# Side-chain replacements in a minibinder against a Nocardioides sensory transduction regulator

The target, a sensory transduction regulator from Nocardioides (possibly a single domain): MSPVDVVRTWLEDNEIGFEETEDGTFSFSLPGERKLQTPVRLDLGPHSLGIHAFVCRRPDEQFERVYRWLLERNMKMYAVAFGIDHHGDIYLDARLPLSSVTTDDLDRLLGSVLTYADEAFNTILELGFESSIRKEWAWRIERGESTANLEAFRGWLEQ

The starting minibinder, 93 residues long: MSKEELEKIKEKFLERLKKYYEERNKKYEIEILIFNAKDKDGKKVVPIFLFVRETDKDTGEEASFEVDYAVSDDGVEIEDFIHSLSFHVNIFR

Predicted complex (target, then binder):
């Protein structure tokens, strides 16, 4: 089975809608609990499959704290690493040799990508978007609006 | 909210999204619906439905996402509404 066929089979077996280009690029989203959608791009190259997942746009503030936290987390992660592009947007990046492109290895790797993105998301928001979260919370409390979308931050916000 | 207030919110929010995508050299298609409605309890609300399709000009890579939420229409100031909408787009990307 070709690497393209493996990727396509994995997506179809998991009932994931995707877009595919002539150049061997696949684009889709993985559902999470904290980060509800993690956009993923797969690039088939001549020697490897590149996996690139969008985690969060460039933080509004506390850049050093956010990026340091990500670097420290990288040291404890398997086969995947957080990175930033030249805009400061945060991604998870991985590369798999073509000989390792099997449905089992892809499943394990993409499962890890989703898990790491989902587990880090609230921390990235707390550090990188603190002012915006506090303003939104205060606005909703003042108006008696639902705070359901901010429930994950309640303990932090009420300190 | 008045029709004029809803249009102002839409325009200011689109301006933010356009700036975001232009800074990143991306093509974008944006559909946004903002309108007056009532929730299940009869309370006046302003639902927002946003659909974005984006294309990276450098790689040709495409992606899309949706945001669907609502805010209470009880004295909402336009600037606070735009902040809330911008916040939710940032969180769900």
């Amino acid at each position: 089975m070709s690497p393209v066929d493996v990727v396509r089979t994995w997506l179809e077996d998991n009932e994931i809608g995707f877009e595919e280009t002539e150049d061997g690029t696949f684009s889709f989203s993985l559902p999470g609990e904290r980060k509800l959608q993690t956009p993923v791009r797969l690039d088939l190259g001549p020697h490897s499959l590149g996996i690139h997942a969008f985690v969060c746009r460039r933080p509004d503030e506390q850049f050093e704290r956010v990026y340091r936290w990500l670097l420290e987390r990288n040291m404890k992660m398997y086969a995947v690493a957080f990175g930033i592009d030249h805009h400061g947007d945060i991604y998870l990046d991985a590369r798999l040799p073509l000989s390792s492109v099997t449905t089992d290895d892809l499943d394990r790797l993409l499962g890890s990508v989703l898990t790491y993105a989902d587990e880090a998301f609230n921390t990235i928001l707390e550090l990188g978007f603190e002012s915006s979260i506090r303003k939104e919370w205060a606005w909703r409390i003042e108006r008696g609006e639902s705070t359901a979308n901010l429930e994950a931050f309640r303990g932090w916000l009420e300190q | 909210m008045s029709k004029e207030e809803l249009e102002k919110i839409k325009e200011k929010f689109l301006e933010r999204l356009k700036k975001y995508y232009e800074e990143r050299n991306k093509k974008y298609e944006i559909e946004i619906l903002i309108f007056n409605a009532k929730d299940k309890d009869g309370k006046k609300v302003v639902p927002i439905f946003l659909f974005v399709r984006e294309t990276d000009k450098d790689t040709g890579e495409e992606a899309s996402f949706e945001v669907d939420y609502a805010v209470s229409d009880d004295g909402v100031e336009i600037e606070d509404f735009i902040h809330s909408l911008s916040f939710h787009v940032n969180i769900f990307r």

The site on the target had a sheet region, including Glu19, Pro39, Arg41, Phe54 and Tyr91, and a helical region, including Leu125, Phe129, Glu136, Trp139 and Arg143. Loops added Arg57, His87 and Asn149.

All structures and changes in binding described here were computed, not measured. Each design was made from and compared with the parent sequence, meaning the best binder up to that point.

## 1. p.Tyr20Trp and p.Phe65Ile

The design with p.Tyr20Trp and p.Phe65Ile was predicted to bind worse than the starting binder. One replacement enlarged a ring in the binder's first helix, and the other removed one from its fourth strand. Neither sequence could be placed reliably on the target, so contacts offered no explanation. Both replacements were dropped.

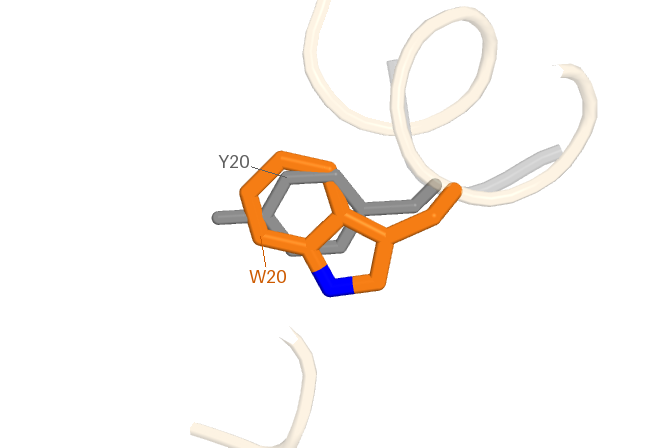
The p.Tyr20Trp replacement, with the old binder laid onto the new pose, the old side chain gray and the new orange; target residues, otherwise blue, were too distant to draw. The close-ups each come from a single predicted structure, whose polar contacts are dashed; some don't hold up in repeat predictions, and the text doesn't count them.

## 2. p.Glu61Phe

The p.Glu61Phe design showed greatly improved predicted binding. The previously unplaced binder now had a defined pose, with Phe61, in its fourth strand, resting against target Pro39, Val40, Arg41, His52, Ala53, Phe54 and Tyr91. The ring probably helped by covering the nonpolar parts of this patch. This became the parent sequence.

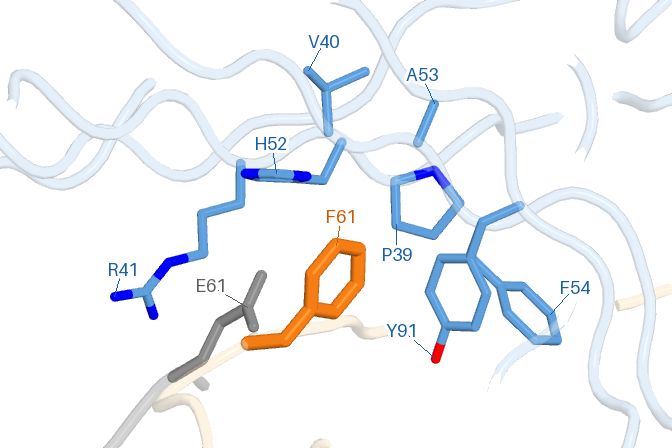
The p.Glu61Phe replacement with target Pro39, Val40, Arg41, His52, Ala53, Phe54 and Tyr91.

## 3. p.Phe61Tyr

With p.Phe61Tyr, modelled binding was looser than for the parent sequence. Binder Tyr61 still touched target Pro39, Val40 and Arg41, and hydrogen-bonded to the Val40 backbone, but left His52, Ala53, Phe54 and Tyr91. Binder His88 also lost target Glu136. Satisfying the added hydroxyl may have shifted the ring. Phe61 stayed.

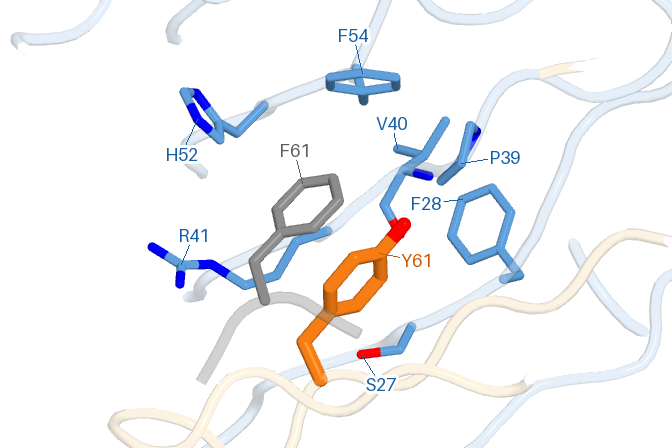
The p.Phe61Tyr replacement with target Pro39, Val40, Arg41, His52 and Phe54.

## 4. p.Val76Ile

The binder carrying p.Val76Ile roughly matched the parent sequence in predicted binding. Either side chain in this binder loop lay against target Trp139 and Arg143, so the extra carbon apparently added little. Elsewhere, binder Glu66 gained a backbone hydrogen bond with target Gln37, while binder Phe61 lost target Val40. The replacement was not kept.

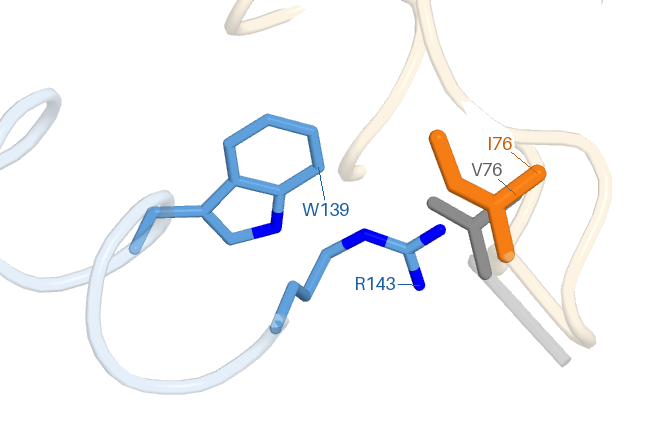
The p.Val76Ile replacement with target Trp139 and Arg143.

## 5. p.Glu62Lys and p.Asn90Phe

In the presence of p.Glu62Lys and p.Asn90Phe, computed binding appeared enhanced. In the binder's fourth strand, Glu62 had held a negative charge near target Glu19. Lys62 formed a salt bridge there instead, plus a backbone hydrogen bond with target Ser27. In the binder's second helix, position 90 went from packing against target Arg57 to a backbone hydrogen bond with it.

Binder Thr59, Val71 and Phe92 gained packing against target Arg41, Trp139 and Leu125, respectively, although binder Phe61 lost target His52 and Phe54. Relief of charge repulsion was a plausible contributor, but neither replacement was tested alone. Both were carried forward.

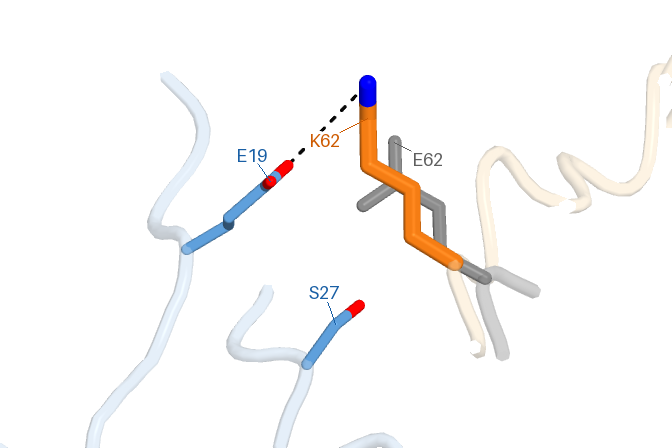
The p.Glu62Lys replacement with target Glu19 and Ser27.

## 6. p.Arg24Asn, p.Ser84Ile, p.His88Leu and p.Ile91Leu

With p.Arg24Asn, p.Ser84Ile, p.His88Leu and p.Ile91Leu, the binder was expected to bind far less tightly. In its first helix, Arg24 had formed a salt bridge with target Asp89 and leaned on His87, despite the nearby positive charge of target Arg58. Asn24 only grazed that histidine.

In the binder's second helix, Ile84 still touched target Trp139 but lacked serine's hydrogen bond to target Glu136. Binder Leu88 gave up hydrogen bonds to target Arg140 and Asn149, while binder Leu91 kept target Leu125 and Phe129 and added Ile133. The combined loss of polar partners may have been costly, though no single replacement could be blamed. None was kept.

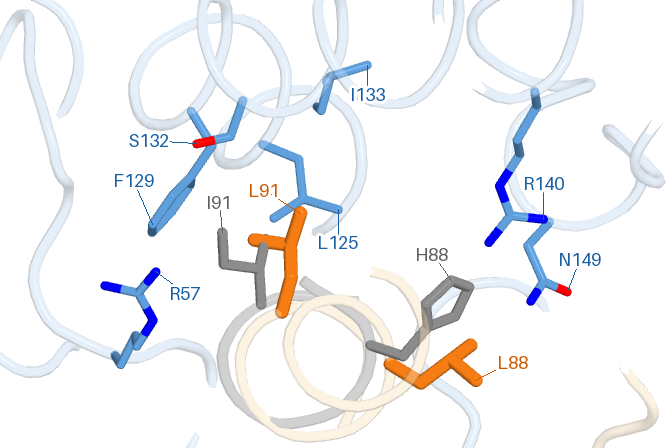
The p.Ile91Leu and p.His88Leu replacements with target Leu125, Phe129, Ile133, Arg140 and Asn149.

## 7. p.Phe61Asp

The p.Phe61Asp design was predicted to bind about as well as the parent sequence. Binder Asp61 gave up target Pro39 and Val40 but formed a salt bridge with Arg41, albeit near the like-charged target Asp43. Binder Arg93 gained backbone hydrogen bonds with target Leu36 and Gln37, while binder Lys62 lost its bridge to target Glu19. New polar contacts seemingly offset the losses, so a ring was not essential in this background. Phe61 was retained.

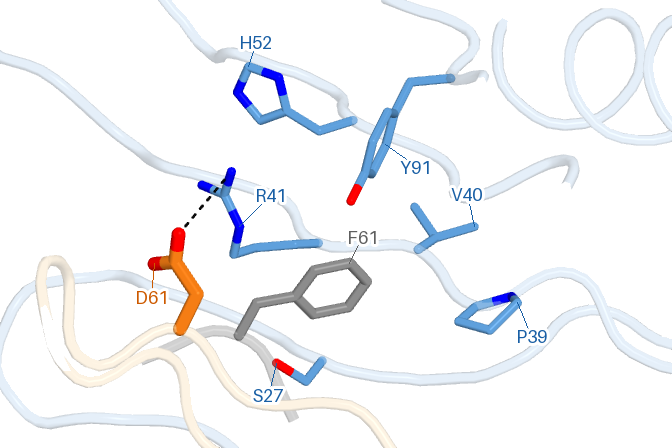
The p.Phe61Asp replacement with target Pro39, Val40, Arg41, His52 and Tyr91.

## 8. p.Asp80Glu, p.Ile82Val, p.His83Glu and p.His88Met

The design with p.Asp80Glu, p.Ile82Val, p.His83Glu and p.His88Met showed improved predicted binding. All four lay in the binder's second helix. Glu80 kept aspartate's packing against target Trp139 and added a hydrogen bond to it, perhaps through its longer reach. Binder position 82 made no lasting contact in either form.

Binder His83 had rested against target Ser132 and Lys135, whereas Glu83 merely brushed the lysine. Binder Met88 exchanged hydrogen bonds with target Arg140 and Asn149 for packing against Asn149, and binder Phe61 recovered target His52 and Phe54. Credit belonged to the group, and all four entered the parent sequence.

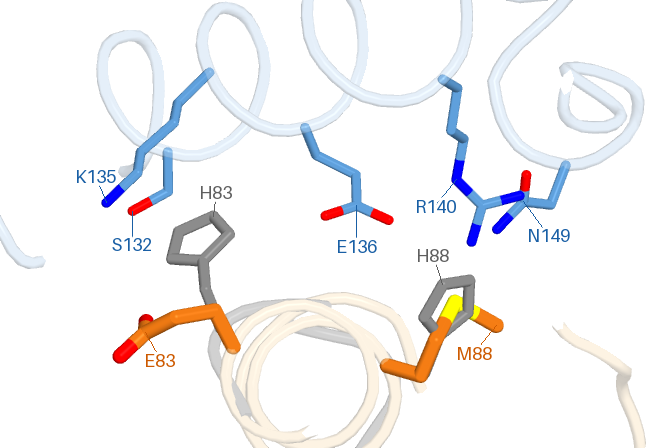
The p.His88Met and p.His83Glu replacements with target Ser132, Lys135, Glu136, Arg140 and Asn149.

## 9. p.Tyr69Phe

With p.Tyr69Phe, modelled binding was practically indistinguishable from that of the parent sequence. Both rings, in the binder's fourth strand, only skimmed target Arg140, suggesting that the hydroxyl did little at the interface. Tyr69 stayed.

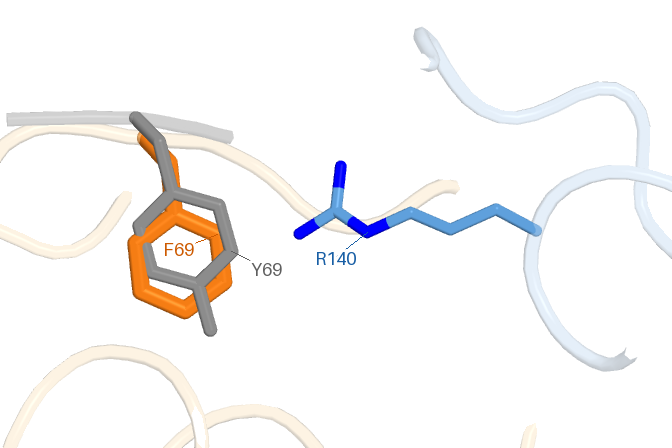
The p.Tyr69Phe replacement with target Arg140.

## 10. p.Lys62Thr and p.Val71Asn

The binder carrying p.Lys62Thr and p.Val71Asn underperformed the parent sequence in predicted binding. In its fourth strand, Thr62 made a backbone hydrogen bond with target Ser27 but lacked lysine's salt bridge to target Glu19, which paired with binder Arg53 instead. Binder Asn71 touched target Trp139, as valine had, but neighbouring binder Ser72 lost its backbone hydrogen bond with target Arg143. Either removing the charge or placing a polar amide against the indole could have hurt. Both replacements were dropped.

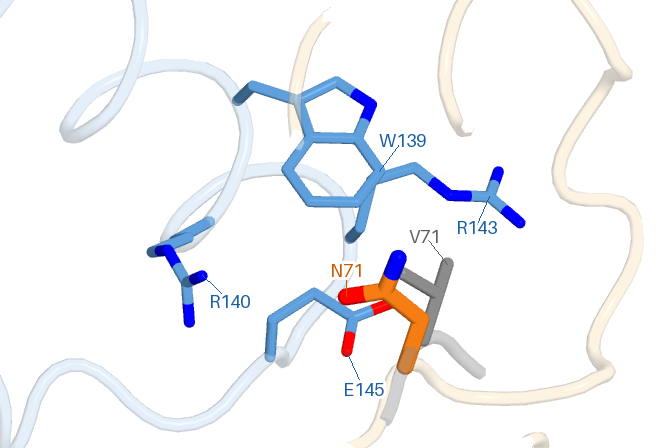
The p.Val71Asn replacement with target Trp139, Arg140, Arg143 and Glu145.

## 11. p.Arg24Leu, p.Gly60Asp, p.Phe61Thr and p.Arg93Tyr

In the presence of p.Arg24Leu, p.Gly60Asp, p.Phe61Thr and p.Arg93Tyr, computed binding appeared greatly diminished. Previously, binder Arg24 had paired with target Asp89, binder Gly60 had made a backbone hydrogen bond with target Arg41, and binder Phe61 had covered the sheet patch. The binder's terminal Arg93 had only grazed target Lys35 and Phe121. No reliable pose emerged afterwards, perhaps because several contacts were disturbed at once. The parent sequence stood.

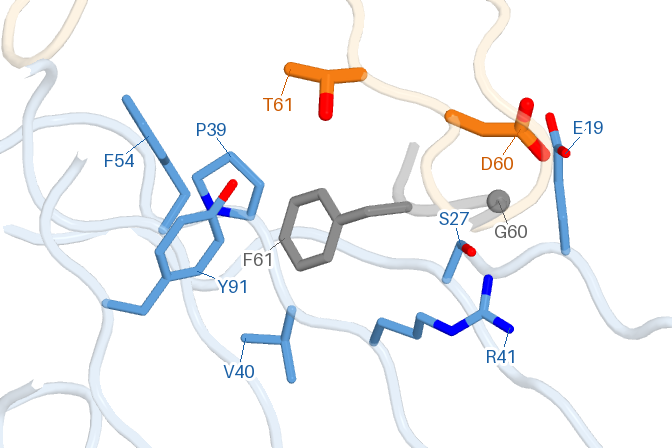
The p.Phe61Thr and p.Gly60Asp replacements, laid onto the earlier pose, with target Pro39, Val40, Arg41, Phe54 and Tyr91.

## 12. p.Tyr20Glu, p.Thr59Tyr, p.Ala63Val and p.Phe92Lys

With p.Tyr20Glu, p.Thr59Tyr, p.Ala63Val and p.Phe92Lys, the binder was expected to bind much less tightly. Its helical Tyr20 had lain against target Arg57, and its strand residue Ala63 against target Pro39. In its loops, Thr59 had made a backbone hydrogen bond with target Arg41, and Phe92 had touched target Phe121, Leu125 and Asn149.

The pose changed, and none of the new residues held a contact. Charges replacing packed rings, or added bulk beside the target's sheet, might have displaced the binder. All four were discarded.

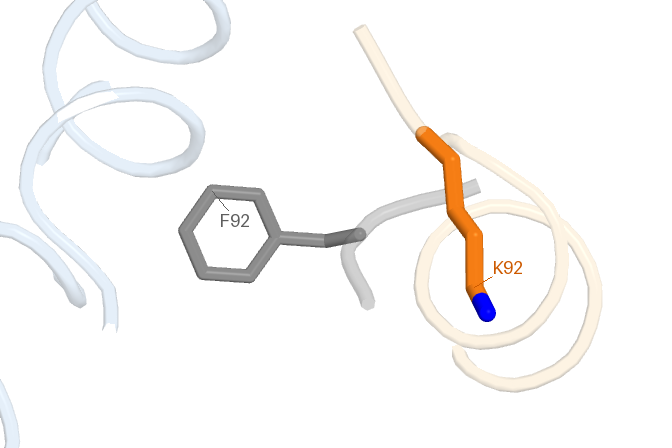
The p.Phe92Lys replacement, with the old binder laid onto the new pose and no target residue near enough to draw.

## 13. p.Phe49Tyr

The p.Phe49Tyr design was predicted to bind about the same as the parent sequence. Neither ring, in the binder's third strand, made lasting contact with the target, which probably explained the indifference. Binder Arg24 no longer sat close to target Arg58, without evident benefit. Phe49 stayed.

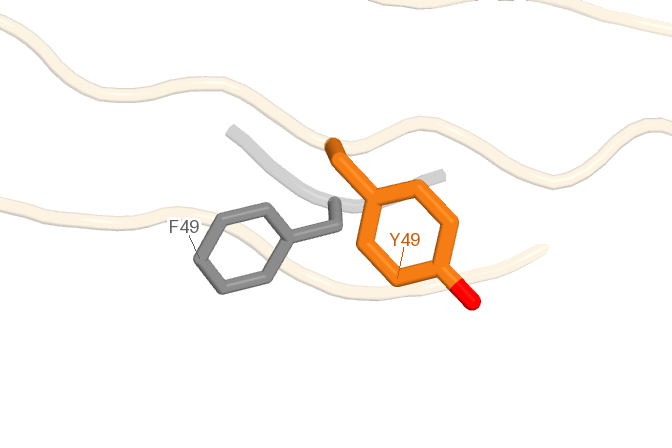
The p.Phe49Tyr replacement, with no target residue near enough to draw.

## 14. p.Lys8Glu

The p.Lys8Glu design showed essentially unchanged predicted binding. This position in the binder's first helix had no steady partner on the target before or after, so its charge presumably mattered little. Lys8 stayed.

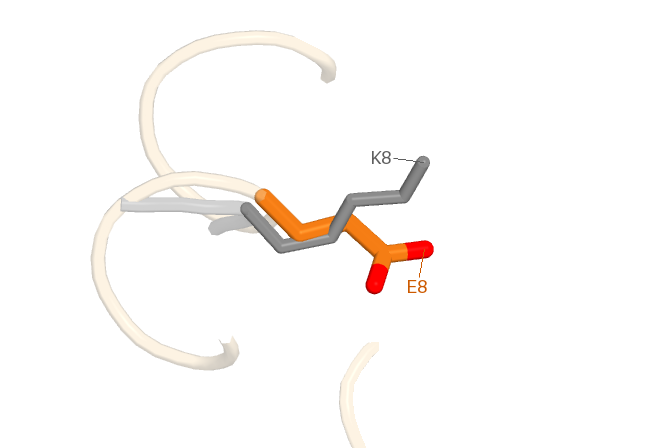
The p.Lys8Glu replacement, with no target residue within drawing range.

## 15. p.Phe90Tyr

With p.Phe90Tyr, modelled binding was looser than for the parent sequence. This residue in the binder's second helix kept its backbone hydrogen bond with target Arg57, so local contacts did not explain the result. Farther away, target Trp139 lost packing with binder Val71 and its hydrogen bond with binder Glu80, although binder Arg53 and Ile91 gained target Glu19 and Leu125, respectively. Phe90 stayed.

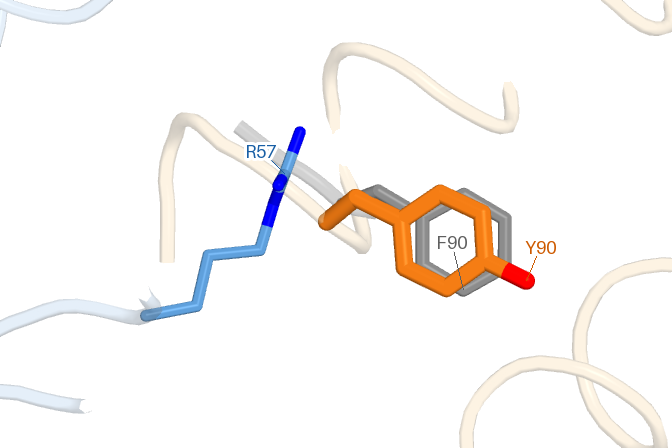
The p.Phe90Tyr replacement with target Arg57.

## What the predictions favored

Design 8 was the best overall, with a confidently modelled interface and far better predicted binding than the start. It carried p.Glu61Phe, p.Glu62Lys, p.Asp80Glu, p.Ile82Val, p.His83Glu, p.His88Met and p.Asn90Phe.

Its sequence: MSKEELEKIKEKFLERLKKYYEERNKKYEIEILIFNAKDKDGKKVVPIFLFVRETDKDTGFKASFEVDYAVSDDGVEIEEFVESLSFMVFIFR

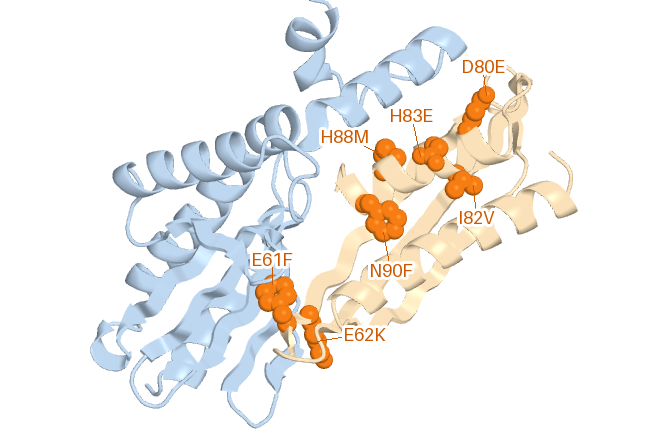
The final complex, with the target pale blue, the binder pale orange and side chains differing from the start as orange spheres.

At the target's sheet, the predictions favored phenylalanine at binder position 61, the only replacement to bring a large gain alone, although aspartate paired with target Arg41 later did about as well. They also favored designs with positive residues facing the target's acids: binder Lys62 at target Glu19, and binder Arg24 at target Asp89.

At the target's helices, the favored design met Trp139 with nonpolar binder Val71 and hydrogen-bonding binder Glu80, while the small, polar binder Ser84 bonded to target Glu136. Hydrophobic binder Phe87, Met88, Ile91 and Phe92 covered the surface around target Phe121, Leu125, Phe129, Ile133 and Asn149. These preferences rested on contacts and grouped replacements rather than individual tests.

The predictions disfavored tyrosine at binder positions 61 and 90, along with combinations that removed the charge at 24 or 62, or that put charges at 20 and 92 while enlarging 59 and 63. Single replacements at the fringe of the interface or away from it offered no predicted gain.